# Reshaping an antibody interface with a RidA family protein

A loop tyrosine, set beside a proline, was the most distinctive residue of the site studied on this bacterial RidA family protein. The site also included acidic loops and a partly hydrophobic helical surface. The binder was an antibody Fv, with its heavy (HC) and light (LC) chains each numbered sequentially.

Target: MTHQRILTKSSKDGDIFPDIDYRTSKAVRAGNMVFVEGQTGLTMDGSGFVGEGDPAAQADNAMKNVKVILEAAGARMEDICKITTYVTDASYRDLVYPVLARHMPAVYPCSTGVVVSALGKPYADFEIDVFAVIPSERAAETNSPGS

Starting Fv: VH: DVQLQESGPSLVKPSQTLSLTCSVTGDLVDASLWSWIRKFPGNRLEYMGYVSSVGIAYYNPSLKSRISITRDTSKNQYYLDLNSVTTEDTATYYCANGGLKYWGQGTLVTVSA VL: DIVLTQSPATLSVTPGNSVSLSCRASQSIVEKLHWYQQKSHESPRLLIKFVSIRLSGIPSRFSGSGSGTDFTLSINSVETEDFGMYFCQQSFRQPYTFGGGTKLEIK

Predicted complex (target, then binder):
């Protein structure tokens, strides 16, 4: 079965690598597994950034993006199994985790939190990686052509 | 557009608490992060701290336990309280957003006997 | 705390000439360096964020460069409305800190 490439895009849209066509997806679905691109305060269409100087607002935007991306892959927020969070200052953890909890009230994902010097955009202070697994009974329904 | 305006006393006696209000329009106090900054005579700027959209505050360690930053979402305001002031706290006080893009006009507070 | 050292403290210039203002950080702040202008009796105005991103409404004669520890604000063909104080500010680590300022004045 071929992997599903969700919301594909190109890096030539004026990003870090203007001379390289680095093609990515917002998610890839491989059977029951969904791999979500790291999300920040960047809007889904890449036209703006939410929450400069406000890590909690960045986290809220990131989780709204995660929801849209997961649904496009046939998953739900409750299918999230693993998150990895990145912040640029240790004090930001207290700002972002309450926001994540609001978006995942009964999910209980495995969590790794890391403090880093910088993220891909200088105005980004929060990023999240999400791995989800669709339960077998739902995966069969959403993985079938014509379902 | 976001607009901020400081209000409060212009004169405070030593050992008292300096209390300021920032009134916010064009954004919700509980939807963003809000900062206080002060400028001393001689053009030195000091970041004092913030209150976040989740209600958690950060305080510059240089101010230790003297500072409190709070908010009132029903009035769309946030507040600075600075305890036990001395003449060294004489400064122009500004409120600003988290990215320090939108600033109030500033209010001069003089600490004098 | 991260110390930002601005130089020179005062810069006298004839309108029409170009100038560069320096900000040096005590440790790498990557690209989390911002520039403000403050005229007499006004609040600080954000000119350039993240080293080189000019805010909407800021004239193109203002530009920023640098990375790590050394940063420059350049003003090509200074105009009379440009005179005032200029501050750099870092957002790499709390507490945020500001430089001591450069006064740009008419020669």
């Amino acid at each position: 079965m071929t992997h599903q490439r969700i919301l594909t895009k190109s890096s030539k849209d004026g990003d870090i690598f203007p001379d390289i066509d680095y093609r990515t997806s917002k998610a890839v679905r491989a059977g029951n597994m969904v791999f979500v691109e790291g999300q920040t305060g960047l809007t889904m269409d890449g036209s703006g950034f939410v929450g400069e100087g406000d890590p909690a607002a960045q986290a809220d935007n990131a989780m709204k993006n995660v929801k849209v991306i997961l649904e496009a892959a046939g998953a739900r927020m409750e299918d999230i199994c693993k998150i990895t969070t990145y912040v640029t200052d240790a004090s930001y953890r207290d700002l972002v985790y309450p926001v994540l909890a609001r978006h995942m009230p009964a999910v209980y994902p495995c969590s790794t939190g890391v403090v880093v010097s910088a993220l891909g955009k200088p105005y980004a202070d929060f990023e999240i990686d999400v791995f989800a697994v669709i339960p077998s009974e739902r995966a069969a329904e959403t993985n079938s052509p014509g379902s | 557009d976001v607009q901020l305006q400081e209000s409060g006393p212009s004169l405070v006696k030593p050992s008292q608490t300096l209390s300021l209000t920032c009134s916010v329009t064009g954004d919700l106090v509980d939807a963003s992060l809000w900062s206080w900054i002060r400028k001393f005579p001689g053009n030195r700027l000091e970041y004092m701290g913030y209150v976040s959209s989740v209600g958690i505050a950060y305080y510059n360690p240089s101010l230790k336990s003297r500072i409190s930053i709070t908010r009132d979402t029903s009035k769309n305001q946030y507040y600075l309280d600075l305890n036990s002031v001395t003449t060294e706290d004489t400064a122009t006080y500004y409120c600003a957003n988290g990215g320090l893009k939108y600033w109030g006009q500033g209010t001069l507070v003089t600490v004098s006997a | 705390d991260i110390v930002l050292t601005q130089s020179p403290a005062t810069l006298s210039v004839t309108p029409g000439n170009s100038v560069s203002l320096s900000c040096r950080a005590s440790q790498s702040i990557v690209e989390k360096l911002h520039w403000y202008q403050q005229k007499s009796h006004e609040s600080p105005r954000l000119l350039i964020k993240f080293v080189s991103i000019r805010l909407s409404g800021i004239p193109s004669r203002f530009s920023g460069s640098g990375s790590g520890t050394d940063f420059t604000l350049s003003i090509n063909s200074v105009e009379t409305e440009d005179f005032g104080m200029y501050f750099c500010q870092q957002s790499f680590r709390q507490p945020y800190t500001f430089g001591g300022g450069t006064k740009l004045e008419i020669k």

Every structure and binding verdict here was a prediction from a modeled interface, and none was measured. In the starting model, HC L33 met target D54, CDR-H2 covered target D94 and L95, and CDR-L2 lay against target E52, P122 and Y123. LC K49 and LC K32 formed salt bridges with target E52 and D125, respectively. Each step applied one or more swaps to the baseline, the best design up to that point.

## 1. HC S32->N + HC G98->R

HC S32 in CDR-H1 grazed target D54, while HC G98 in CDR-H3 lay at the edge of target E52 and G53. With both swaps, the predicted association seemed to deteriorate sharply, and the baseline was kept. No reliable pose emerged. Arginine may have been too bulky for the space beside the glycine, although neither swap was tested alone.

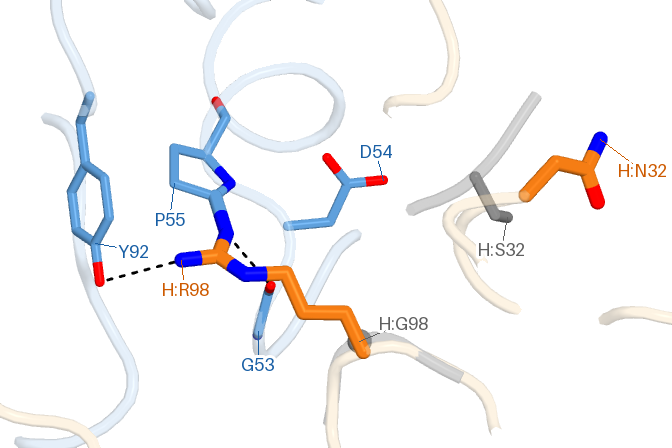
HC G98->R + HC S32->N near target G53, D54, P55 and Y92, with old side chains in gray, new ones in orange and target residues in blue. Here and below, any dashes link polar atoms that lie close in one sampled model; the text follows the consensus of the predictions, so the two can differ.

## 2. HC Y50->H

HC Y50 in CDR-H2 rested against L95 on a target helix. Introduced into this binder, histidine was a large predicted setback and was discarded. The variant could not be placed with confidence. A smaller, more polar ring probably covered the hydrophobic leucine less well.

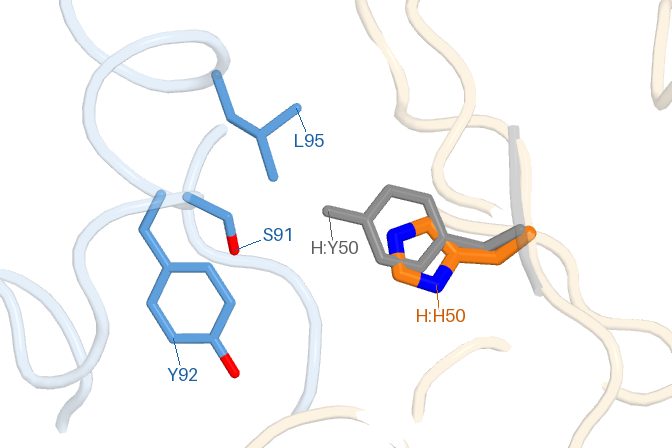
HC Y50->H laid onto the earlier pose, with target S91, Y92 and L95.

## 3. LC F92->K

LC F92 in CDR-L3 leaned on target S117. With lysine, predicted binding improved, and the variant became the baseline. LC K92 donated a hydrogen bond to the backbone of target T88, suggesting that a flexible donor suited these polar loops better than a phenyl ring.

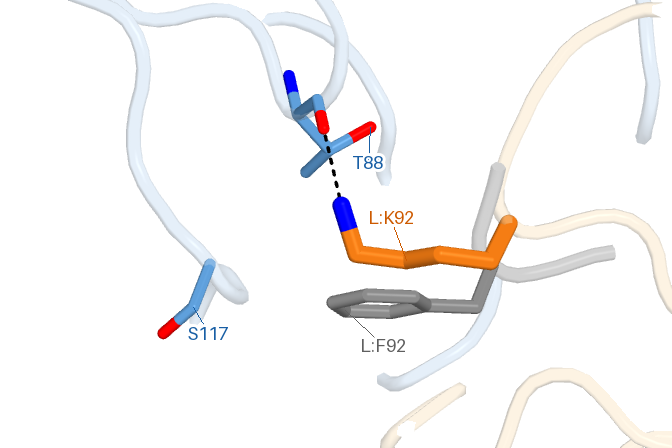
LC F92->K beside target T88 and S117.

## 4. LC F50->K + LC Y96->I

LC F50 in CDR-L2 lay against target P122 and Y123, and LC Y96 in CDR-L3 brushed target G53 and Y92. The computed verdict was strongly destabilizing for binding, so neither swap was retained. Modeling gave no dependable pose. Replacing a ring that fitted against proline and tyrosine with a charged chain was a plausible cause, though the second swap may have contributed.

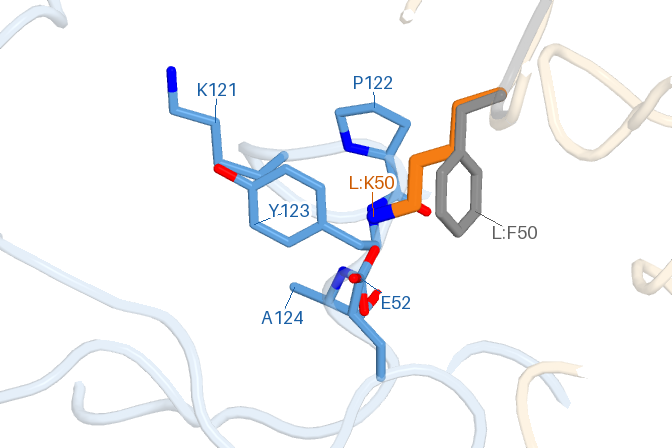
LC F50->K laid onto the earlier pose, with target E52 and K121 to A124.

## 5. LC V30->F + LC S91->I

LC V30 in CDR-L1 made marginal contact with target S117 and A118, as did LC S91 in CDR-L3 with target Y92. With these swaps, the modeled association seemed to deteriorate, and the baseline stood.

LC F30 settled against target S117, whereas LC I91 found no lasting partner. HC V54 reached target D60 and LC R93 reached target D89, but HC L33 lost its backbone hydrogen bond to target D54 and HC Y50 left target L95. The added light-chain bulk may thus have disturbed more valuable heavy-chain contacts.

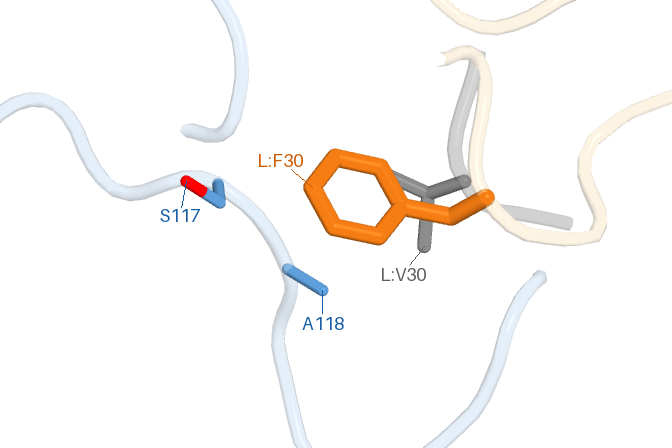
LC V30->F beside target S117 and A118.

## 6. HC G98->S

HC G98 only skimmed target E52 and G53. Introduced alone, serine was a large setback for predicted binding and was dropped.

HC S98 barely reached target E52, and the pose shifted. LC R93 gained a salt bridge with target D89, while the bond from HC L33 to target D54 and the packing of HC Y50 on target L95 were again lost. The hydroxyl-bearing side chain was probably hard to accommodate in the original orientation.

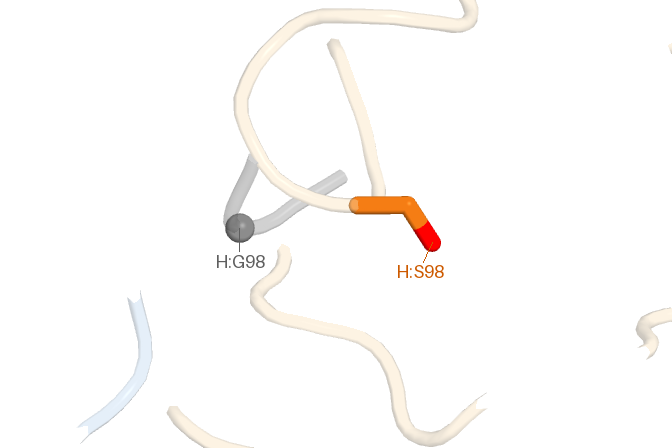
HC G98->S, with the old binder laid onto the new pose.

## 7. HC S53->I + HC I56->R

Within CDR-H2, HC S53 lightly touched target D54 and A56, and HC I56 packed against target L95. With the two swaps, computed binding weakened, and both were set aside. HC I53 packed against target A56, D60 and V99, but HC R56 only grazed target D94 and P98. Losing hydrophobic cover on target L95 may have outweighed the new packing, although the effects were not separated.

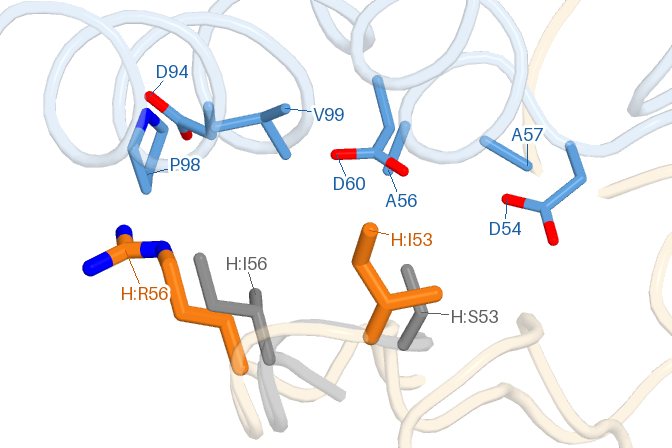
HC S53->I + HC I56->R among target A56, D60, D94, P98 and V99.

## 8. HC G99->S

HC G99 in CDR-H3 had faint contact with target E52 and G53. The swap was predicted to stabilize binding and was carried forward. HC S99 packed against target E52, so a small polar side chain appeared to fill space that glycine had left empty. The same swap had fared very differently one position earlier.

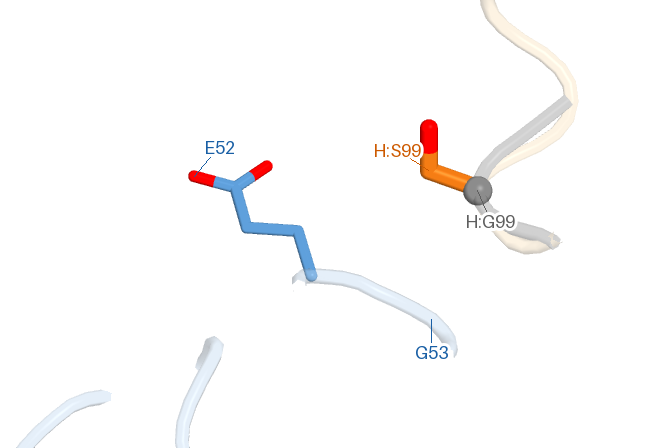
HC G99->S beside target E52 and G53.

## 9. HC S53->D + LC F50->L

HC S53 bordered target D54 and A56, while LC F50 pressed against target E52, P122 and Y123. With this pair, the predicted association seemed to deteriorate severely, and the baseline was unchanged. No trustworthy pose was obtained. The new aspartate may have been repelled by target D54, and leucine lacked the flat face of phenylalanine; either could have been responsible.

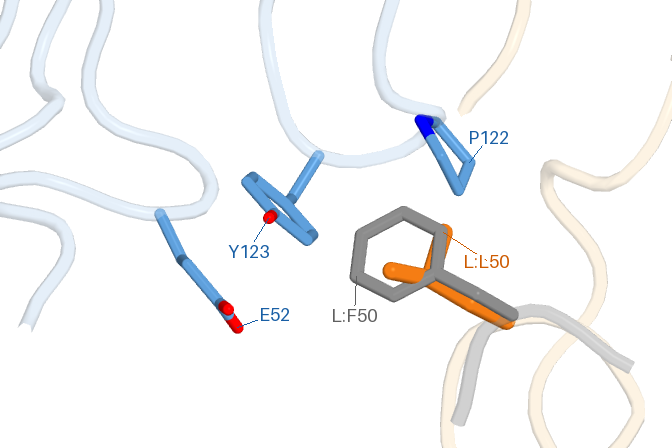
LC F50->L with target E52, P122 and Y123.

## 10. HC S32->R + HC G98->A

HC S32 still only brushed target D54, and HC G98 skirted target E52 and G53. Introduced together, the swaps were an improvement for predicted binding, and both entered the baseline.

HC A98 packed against target G53 and D54, whereas HC R32 only grazed target D54 and A57. Elsewhere, HC I56 gained contact with target D94, and LC R93 formed a salt bridge with target D89. A methyl group plausibly fitted where serine and arginine had not, and HC R32 may have complemented the acidic loop, but neither swap could be credited alone.

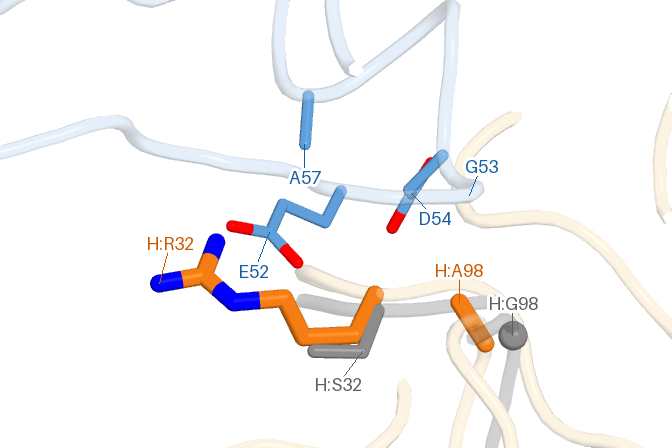
HC G98->A + HC S32->R with target E52, G53, D54 and A57.

## 11. HC I56->V

HC I56 lay across target D94 and L95. With valine, modeled binding held steady, and isoleucine was kept. HC V56 retained only the packing on target L95, and the salt bridge from LC R93 to target D89 disappeared. Covering the leucine therefore appeared to be this position's main contribution.

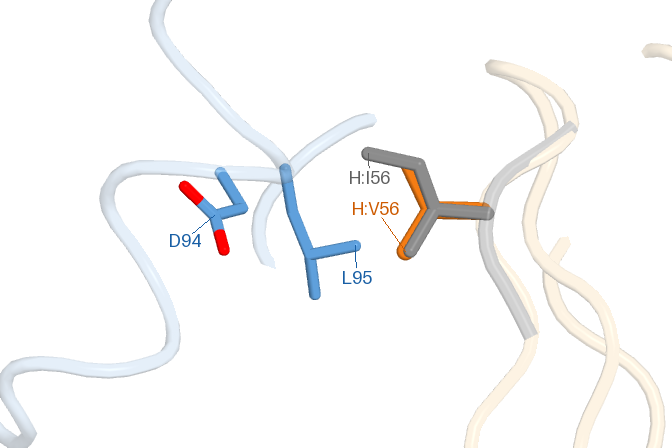
HC I56->V beside target D94 and L95.

## 12. LC E31->L

LC E31 in CDR-L1 just reached target P122. The computed verdict on leucine was neutral, and it was not adopted. LC L31 packed against that proline, but the contacts did not explain why the closer fit brought no gain.

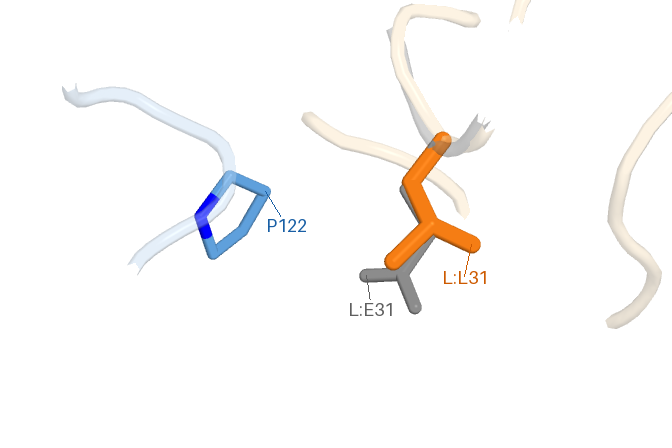
LC E31->L beside target P122.

## 13. LC R93->S

LC R93 in CDR-L3 formed a salt bridge with target D89. With serine, the predicted association seemed to hold, and the baseline remained. LC S93 barely reached the aspartate. The bridge evidently added little, perhaps because the cost of desolvating its charges offset their attraction.

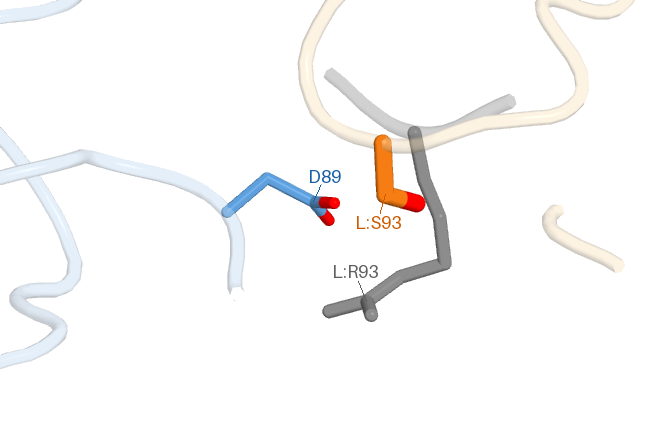
LC R93->S beside target D89.

## 14. HC A98->G + LC K32->R

HC A98 sat against target G53 and D54. LC K32 in CDR-L1 hydrogen-bonded to the backbone of target P122 and paired with target D125. Introduced together, the swaps were a large predicted setback and were rejected.

LC R32 kept the lysine's interactions and added hydrogen bonds to target T88 and the backbone of target A124. However, HC G98 only skimmed target E52 and G53, and HC V54 lost its packing on target L95. The missing methyl group, the bulkier arginine or both may have unsettled the heavy chain.

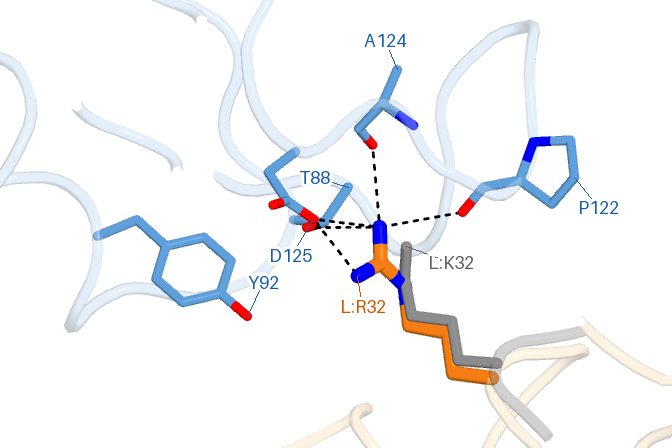
LC K32->R among target T88, Y92, P122, A124 and D125.

## 15. HC Y58->L + LC V51->A

Neither HC Y58 in CDR-H2 nor LC V51 in CDR-L2 touched the target consistently. With both replaced, predicted binding stayed about level, and the baseline was kept. HC L58 brushed target S91, and LC A51 had no steady partner, suggesting that both positions were peripheral.

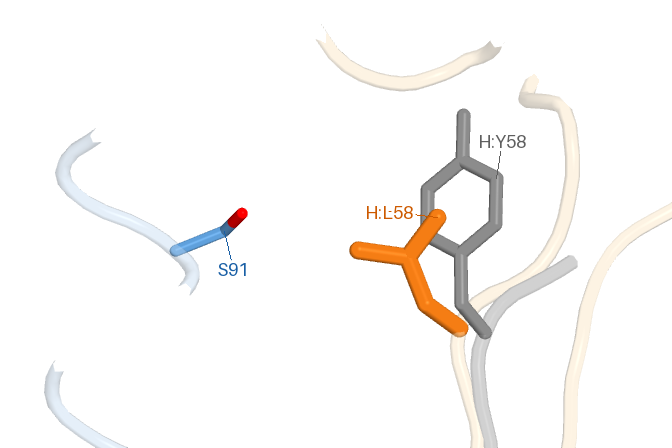
HC Y58->L near target S91.

## 16. LC F50->Y + LC Y96->N

LC F50 rested on target P122 and Y123, while LC Y96 grazed target G53. The pair was computed to be neutral for binding and was not carried forward. LC Y50 preserved the packing, and LC N96 made no persistent contact. Together with steps 4 and 9, this suggested a need for an aromatic ring at LC 50 but not at LC 96.

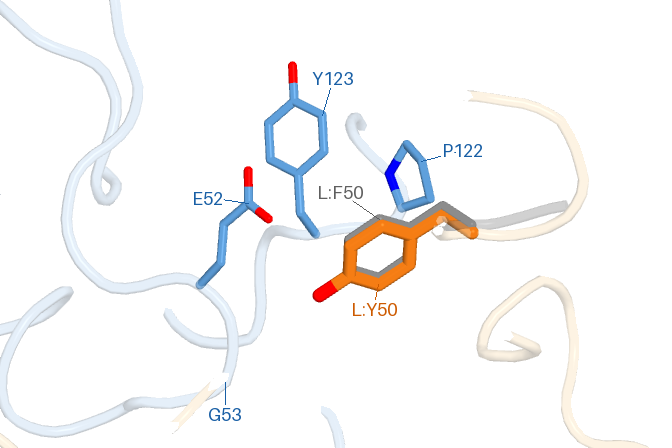
LC F50->Y with target E52, G53, P122 and Y123.

## 17. HC L33->Q

HC L33 in CDR-H1 packed against target D54 and hydrogen-bonded to it through the binder's backbone. With glutamine, the modeled association seemed to hold, and leucine stayed. HC Q33 kept those interactions and added a hydrogen bond to the backbone of target G53. The position probably tolerated the swap because its original bond came from the main chain.

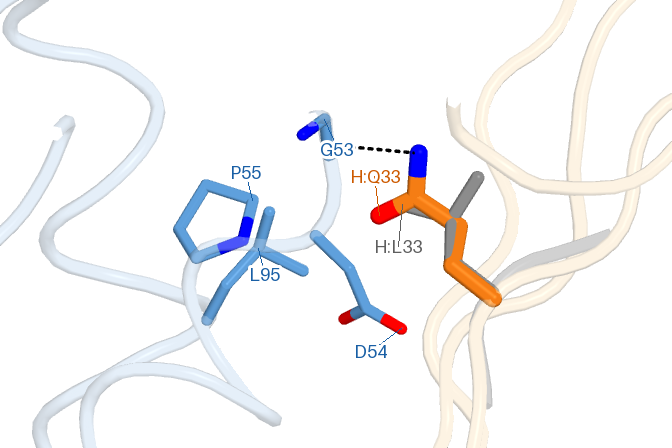
HC L33->Q with target G53, D54, P55 and L95.

## The final design and the target's preferences

The best design was the baseline set at step 10, carrying HC S32->R + HC G98->A + HC G99->S + LC F92->K. It was predicted to bind far better than the starting Fv, and its interface was modeled with confidence.

Final Fv: VH: DVQLQESGPSLVKPSQTLSLTCSVTGDLVDARLWSWIRKFPGNRLEYMGYVSSVGIAYYNPSLKSRISITRDTSKNQYYLDLNSVTTEDTATYYCANASLKYWGQGTLVTVSA VL: DIVLTQSPATLSVTPGNSVSLSCRASQSIVEKLHWYQQKSHESPRLLIKFVSIRLSGIPSRFSGSGSGTDFTLSINSVETEDFGMYFCQQSKRQPYTFGGGTKLEIK

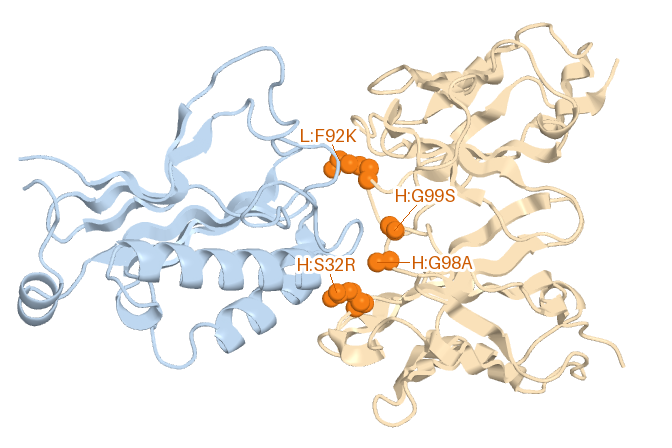
The final complex, with the target in pale blue, the binder in pale orange and the side chains that differ from the start as orange spheres.

The predictions favored hydrophobic cover for target L95, supplied by HC Y50, HC V54 and either isoleucine or valine at HC 56. They also favored phenylalanine or tyrosine at LC 50 against target P122 and Y123, with LC I53 alongside. The target loop from E52 to D54 was best met by the backbone hydrogen bond of HC 33 and by small CDR-H3 residues: serine at HC 99 and alanine at HC 98, the latter accompanied by arginine at HC 32. LC K92 suited the backbone of target T88, while LC K32 and the unvaried framework residue LC K49 paired with target D125 and E52.

The predictions disfavored histidine at HC 50 and serine at HC 98. Less certainly, because the swaps came in pairs, they argued against arginine at HC 56 or HC 98, a nonaromatic residue at LC 50, and added bulk at LC 30 and LC 91. Above all, they favored preserving the hold on target D54 and L95, whose loss was not repaid by new contacts elsewhere.